Side-chain choices in a minibinder for diphthine--ammonia ligase

An isoleucine in a loop of diphthine--ammonia ligase from Bacillaceae offers a hydrophobic knob to a 66-residue minibinder. The structures here are computed, and every effect reflects how a predicted interface is rated, with nothing measured in the laboratory.

Target sequence: MKNVIVSWSGGKDSAFVLFKLMRNGEYIIKGLLSTTSEETKRLPIHEVSTSLIQEQATSIGLPLFEVSLPSNANNDLYKKTLKKQFDQFKNNDVYTIIYADLFLEDIKVFRDQLLSEVGMIGEYPLWGRNTSALAEDFISKGFEAIVTTIDAEKLPSEMVGKLYNKSFLENLPEGVDPCGENGEFHTFVFNGPLFQYSIPFSVGETFETVSGRFLHVEIHSS

Starting binder: VNEDDLFQFEYVSGDDEDRSFLSAKRGEKEIQFVFWYDSNGRTQHVALSDDPDVDEYFLKVIAALQ

Folding the sequences together gives this model.
Amino acid sequence: MKNVIVSWSGGKDSAFVLFKLMRNGEYIIKGLLSTTSEETKRLPIHEVSTSLIQEQATSIGLPLFEVSLPSNANNDLYKKTLKKQFDQFKNNDVYTIIYADLFLEDIKVFRDQLLSEVGMIGEYPLWGRNTSALAEDFISKGFEAIVTTIDAEKLPSEMVGKLYNKSFLENLPEGVDPCGENGEFHTFVFNGPLFQYSIPFSVGETFETVSGRFLHVEIHSS
Amino acid sequence: VNEDDLFQFEYVSGDDEDRSFLSAKRGEKEIQFVFWYDSNGRTQHVALSDDPDVDEYFLKVIAALQ
């Protein structure tokens, strides 16, 4: 059996890969890993607070390892901070990070290169899977997620803040990946087979980034 | 797969105390982006380019940050 850490975004893909691995006798899940902003206490781009991510980890029953970076981090600081965390993992017989990436080859290559520089290995258990089938399977397993971010050039603005369910998938415009792998949308998972309890949260205001390109809904711990 | 068709990513100099610089490169074209947090703690950016491919490169940088 192999000790692994799962890269954790709080979204549907990382939740689904964790679910699949927990049912696979080949892996021992030692915890979850998230990269966060020192200044904002959020996961960058997802814009979900670290307190909500910690609540997910608590409900799942796994430790959360947080790599906190300042806003002005360069390659050297980024790699040094990751290497410090990864050296602790290696001291605990963990050499593998699990990622939920589905098909973006250049992202996989980027991750693999970074990991090799710090003595770690990346694995991608969902790679190449049919994304429509994955989306339907995620929902059919009883996972519940809210759409927290959309690319407003690809999805209608009213889709932000909706539940990620069969209706959401049925209303996706043509050409939008049903898993949002091209960055079309992001999700926050608040319930499902992994969770001992539903994550309490409240929905706040809608806000824009990138001059209105991305539309977000704020979610708060409750 | 032709490696020249793949994006490569780099955190560029962080000389500015409040801002991050990231680049995406494919073949010989490289576009840099500056990221910061506004007064509400929300991620903002600007491209250091008016190249017509800026949107494509930006989406790759966003994917790499995740």

At the start, the binder's helix lies against that isoleucine, I45, and against target F110 and F214. Its first two strands meet the target around S71 to Y78. Each candidate mutates the binder and is compared with the parent sequence, the best design so far, which is replaced only when a candidate outranks it.

1. Does H45->L compromise predicted binding? No, it stays about the same. The histidine on the binder's fourth strand rests against target V210, which leucine only grazes. Elsewhere, a hydrogen bond to target A73 appears and one to target R111 disappears. The mutation is not kept.

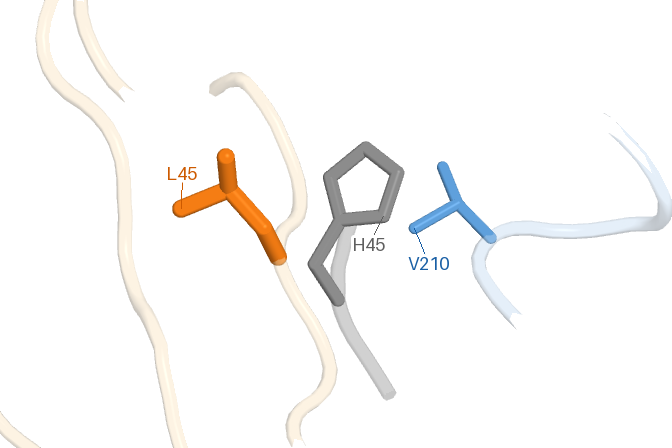
Binder H45->L beside target V210, with the old side chain in gray, the new one in orange and the target in blue. Throughout, dashed lines are the polar contacts of just the one model drawn; the text follows the consensus of the predictions, so the two can differ.

2. Is the candidate with L6->E and S20->Q expected to bind better or worse than the parent sequence? Far worse. Binder L6, in a loop, lies against target E105 and D106, while S20, on the second strand, hydrogen-bonds to the backbone of target S71. The mutant cannot be placed reliably on the target. Charge repulsion at position 6 or a poor glutamine fit at 20 could be responsible, but the effects cannot be separated.

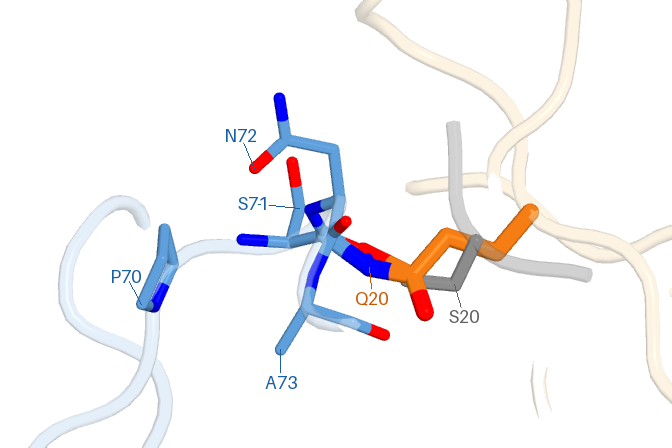
Binder S20->Q with target P70, S71, N72 and A73.

3. How does D18->T stack up against the parent sequence on modelled binding? Roughly level. This second-strand position gives up a backbone hydrogen bond with target S71, while binder E10 gains a hydrogen bond to target N75, possibly in compensation.

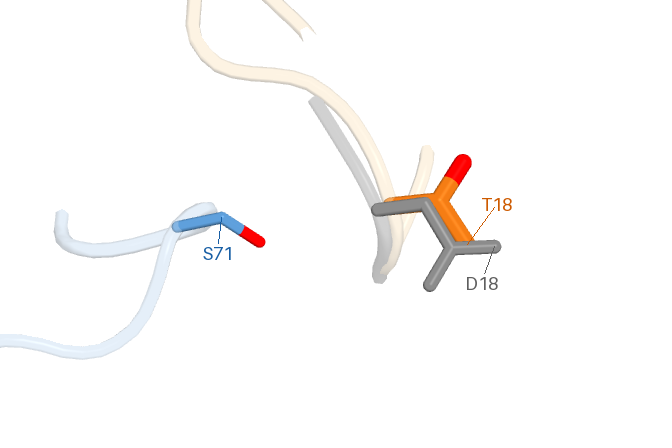
Binder D18->T beside target S71.

4. With I62->R, is predicted binding tightened or loosened? Tightened, by the look of it. Isoleucine on the binder's helix touches target I45, and arginine keeps that contact while reaching target F214. Its long chain and flat charged tip plausibly suit an aliphatic group and an aromatic ring together. The fourth strand also gains contacts with target E47, T209 and the V210 backbone, although binder H45 loses its packing against V210. R62 joins the parent sequence.

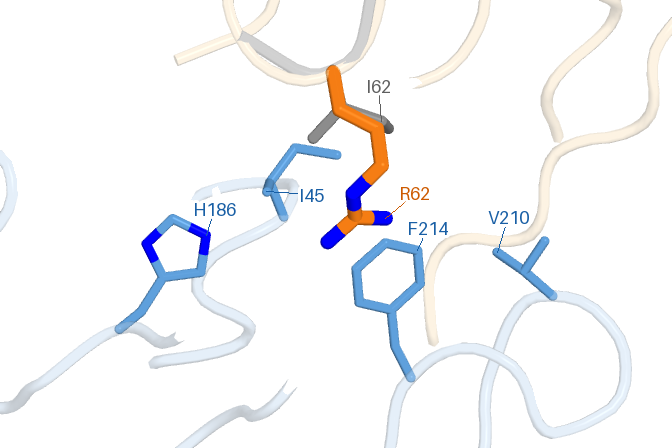
Binder I62->R with target I45, H186, V210 and F214.

5. With F9->V and Y11->I, is the binder predicted to hold on as well as before? No, less well. On the first strand, F9 spans target D106, I107 and F110, whereas valine reaches only F110. Isoleucine at 11 retains the tyrosine's packing against target N74, N75 and Y78. Lost coverage at position 9 is a plausible cause, though neither mutation is tested alone.

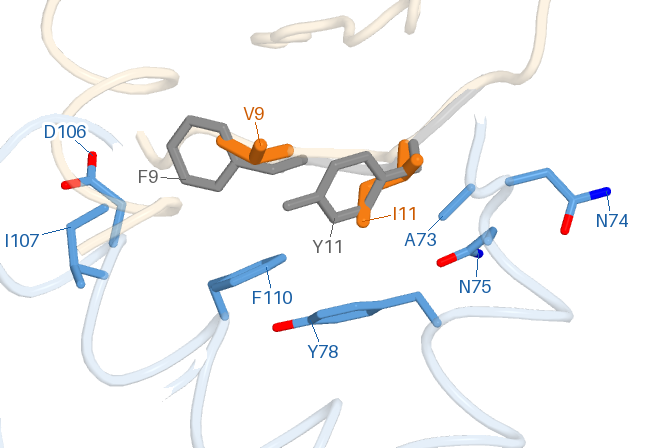
Binder F9->V and Y11->I with target N74, N75, Y78, D106, I107 and F110.

6. Suppose Y37->R and A64->Q are present: is this a poorer binder in the prediction? Yes, a far poorer one. Y37, on the third strand, hydrogen-bonds to target S37 and nestles against target T40 and S71. A64, on the helix, touches target F110. Both mutations put flexible polar side chains at packing sites, which may be the trouble, but there is no trustworthy model of the complex to show it.

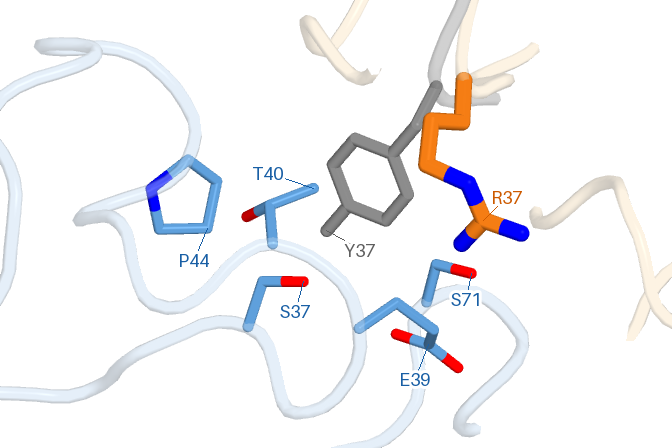
Binder Y37->R with target S37, E39, T40, P44 and S71.

7. Does D18->G compromise modelled binding? No, it is intact. In the current parent sequence, the aspartate only brushes target S71, and glycine makes a backbone hydrogen bond there. Together with the threonine result, this suggests the side chain matters little. D18 stays.

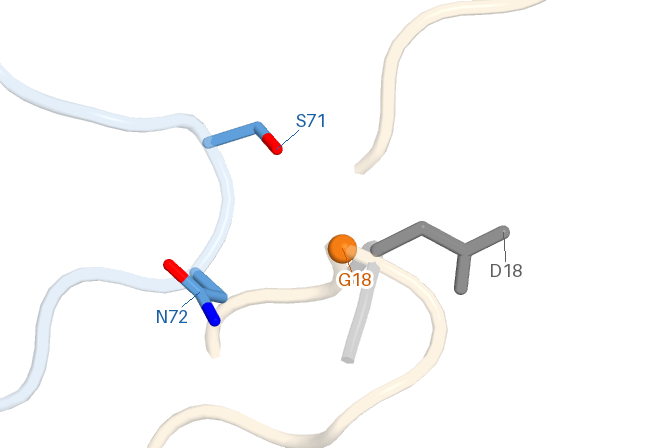
Binder D18->G with target S71 and N72.

8. Should Q66->S be expected to bind better or worse than the parent sequence? Neither, it is about the same. The binder's terminal glutamine touches target I45 and hydrogen-bonds with target H46 and R111, while serine scarcely reaches them. Contacts at a mobile chain end may be worth little. The mutation is not adopted here.

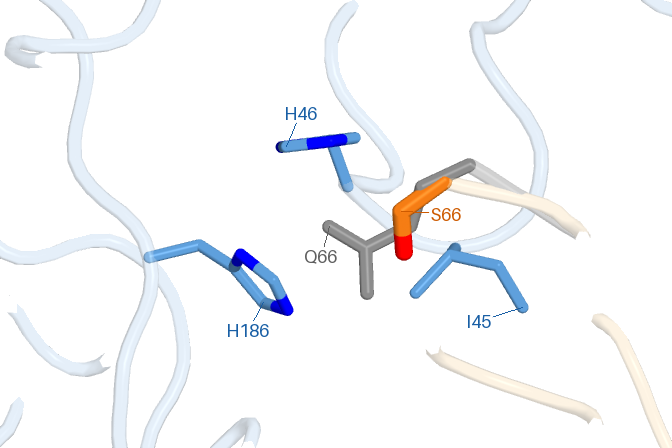
Binder Q66->S with target I45, H46 and H186.

9. How does S13->T compare with the parent sequence on predicted binding? About level. Serine on the first strand sits against target N74, and the branched threonine makes no lasting target contact, so that packing appears dispensable.

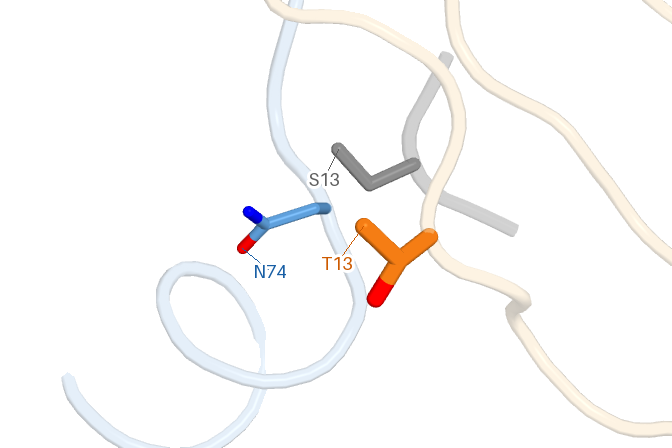
Binder S13->T beside target N74.

10. Does D16->E tighten or loosen computed binding? Seemingly neither. The loop aspartate only skims target N72, and glutamate finds no steady partner. Keeping the charge at such a peripheral position probably changes little.

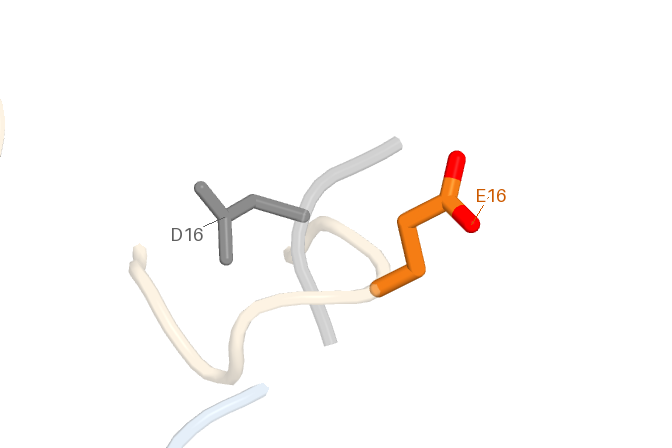
Binder D16->E, with no target residue near enough to draw.

11. With V1->N and S20->H, does the modelled binder still hold on as well? Yes, about as well. The first residue loses only a faint touch on target E105. Histidine at 20 keeps the hydrogen bond to the backbone of target S71, adding packing and a backbone-to-backbone bond there. Position 20 apparently has room for a larger residue, but neither mutation is carried forward.

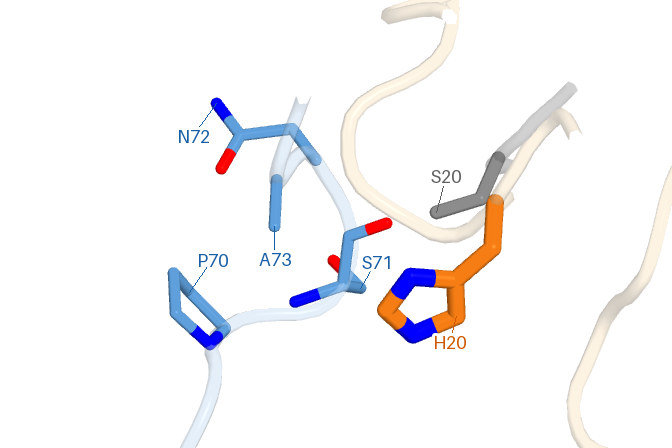
Binder S20->H with target P70, S71, N72 and A73.

12. Suppose H45->L is made in the current parent sequence: is a poorer binder predicted? No, a better one. Histidine now only grazes target I45 and V210, and leucine only grazes V210, so the contacts do not explain the gain. The background differs from the first candidate's only by R62, whose arrival loosens the histidine's packing and may leave less to lose. L45 is kept.

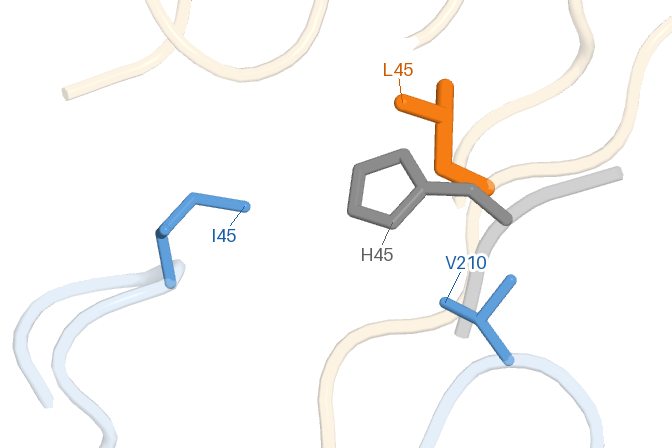
Binder H45->L with target I45 and V210.

13. Does A64->W compromise predicted binding? It doesn't; it strengthens it. Both residues meet target F110 from the binder's helix, but tryptophan offers a broad aromatic surface that probably covers the phenyl ring better than a methyl group can. Hydrogen bonds also appear from binder F7 to target D106 and from binder Q66 to target H186. W64 enters the parent sequence.

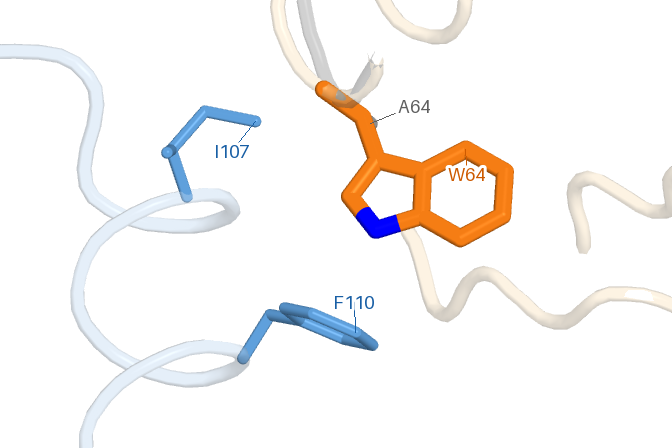
Binder A64->W with target I107 and F110.

14. Is T43->G expected to bind better or worse than the parent sequence? Worse; predicted binding drops. Threonine on the fourth strand hydrogen-bonds to target E47 and the backbone of target I45. Glycine manages only a backbone bond with E47, and contacts with target S37, S71 and A73 are lost elsewhere. Removing the hydroxyl and making the strand more flexible could both contribute.

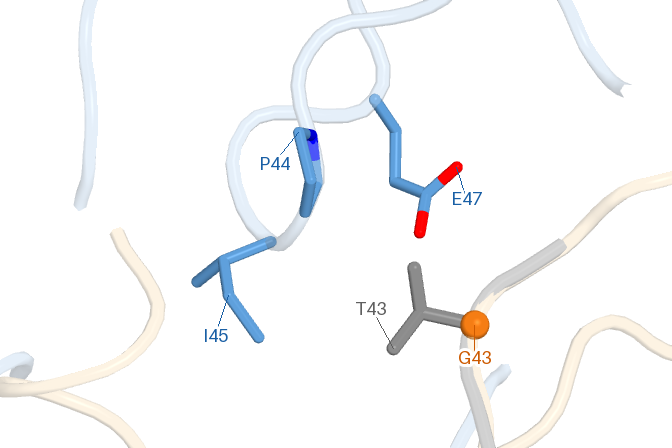
Binder T43->G with target P44, I45 and E47.

15. Where does R62->L stand against the parent sequence on modelled binding? Behind it. Leucine still lies against target I45 and F214, but cannot make the hydrogen bond that arginine forms with target H186 in this background. Since isoleucine also ranks below arginine, the site seems to reward length and a polar tip as well as packing.

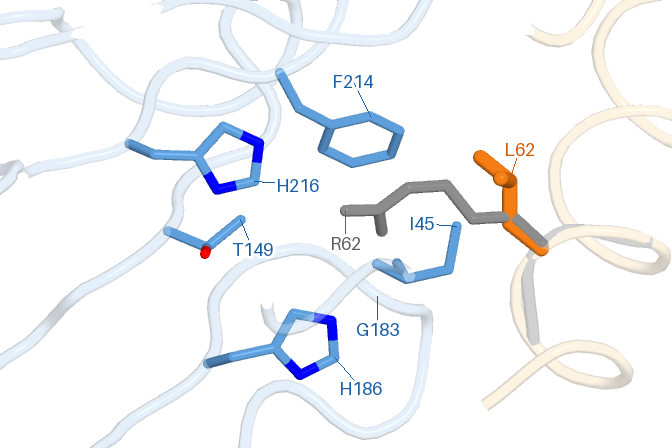
Binder R62->L with target residues including I45, H186 and F214.

16. With F7->H and D15->F, is predicted binding tighter or looser? Looser, it appears. Histidine in the loop keeps the phenylalanine's contacts with target D106 and adds a hydrogen bond. Position 15, on the first strand, goes from brushing target N72 to having no stable contact. These changes do not account for the decline, and neither mutation can be singled out.

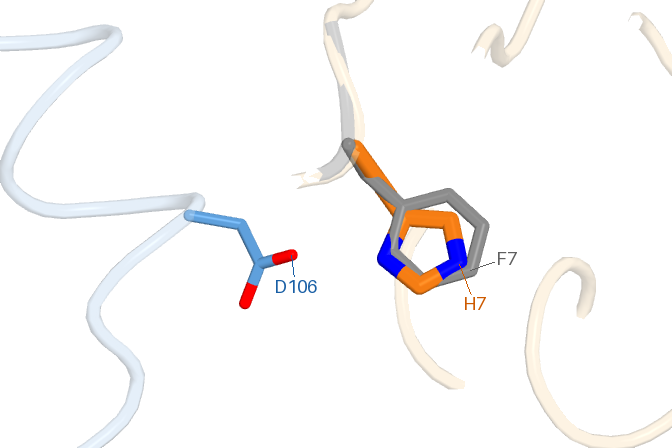
Binder F7->H beside target D106.

17. With Q44->V and Q66->S, is the binder expected to hold on as well as before? Yes, and even better. Valine on the fourth strand gives up a hydrogen bond to the backbone of target V210. Serine stays against target I45 and H46 but loses the bond to H186. Nearby, binder G41 gains a backbone hydrogen bond with target R42, and binder T43 settles against target I45. Valine's preference for strands may help, but Q66->S is tested alone only in an earlier background, so the credit belongs to the pair. Both are kept.

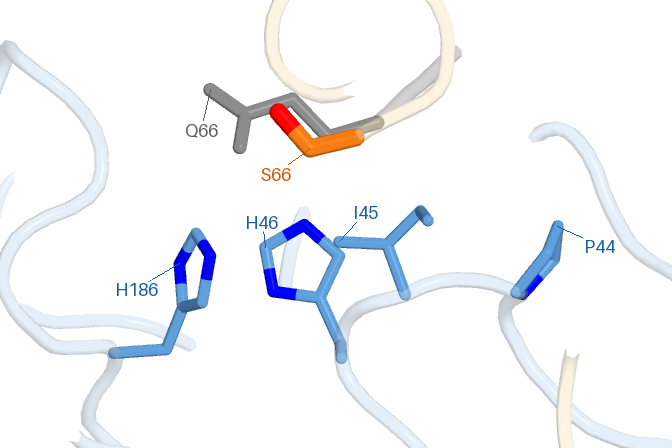
Binder Q66->S with target P44, I45, H46 and H186.

18. Suppose L6->V is present: does predicted binding become poorer? No, it is about as good as before. The loop residue trades contact with target E105 for D106 and V109, apparently an even exchange between similar hydrophobic side chains. L6 stays.

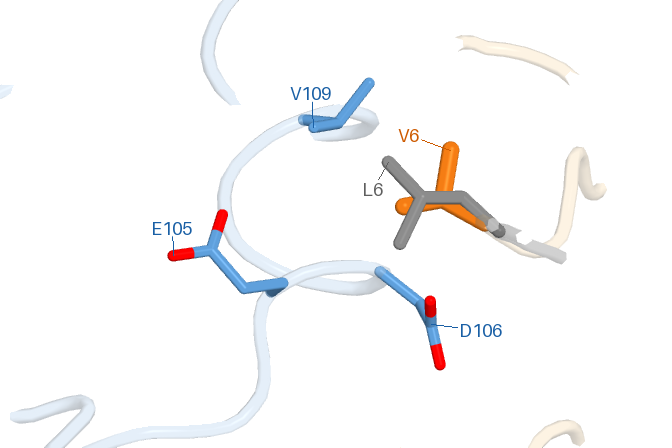
Binder L6->V with target E105, D106 and V109.

The best design overall is candidate 17, which carries Q44->V, H45->L, I62->R, A64->W and Q66->S. It ranks far above the start, and its interface is predicted with confidence.

Final binder: VNEDDLFQFEYVSGDDEDRSFLSAKRGEKEIQFVFWYDSNGRTVLVALSDDPDVDEYFLKVRAWLS

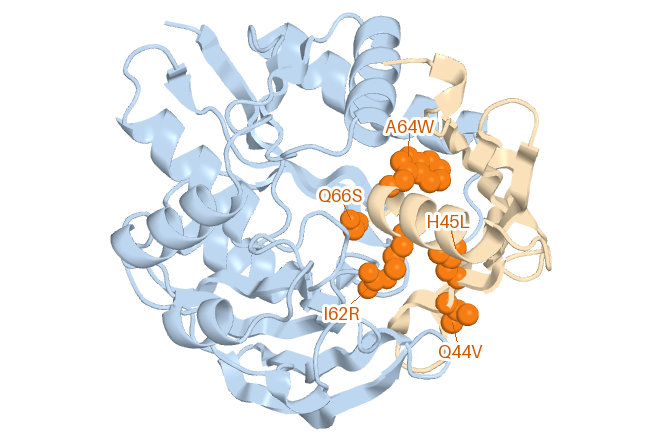
The whole final complex, with the target in pale blue, the binder in pale orange and the side chains that differ from the start as orange spheres.

What does this target want from a binder? The predictions favor a helix that covers target I45, F110 and F214, with arginine at binder position 62 and tryptophan at 64. Binder F58 and L65 add hydrophobic packing, while binder R42, D55 and K60 form salt bridges, though none of these is varied. On the fourth strand, the predictions favor a hydrogen-bonding threonine at 43, leucine at 45 once R62 is present, and valine at 44 together with serine at the chain's end.

The best designs also retain aromatic residues at binder positions 7, 9, 11 and 37, and a residue at 20 that hydrogen-bonds to the backbone of target S71, although the evidence for these comes from paired mutations. Positions 13, 16 and 18 tolerate the changes tried. The predictions argue against glycine at 43 and a purely aliphatic residue at 62. Less certainly, they also discourage shrinking the first strand's aromatics, putting long polar side chains at 37 and 64, and placing an acid beside target E105 and D106.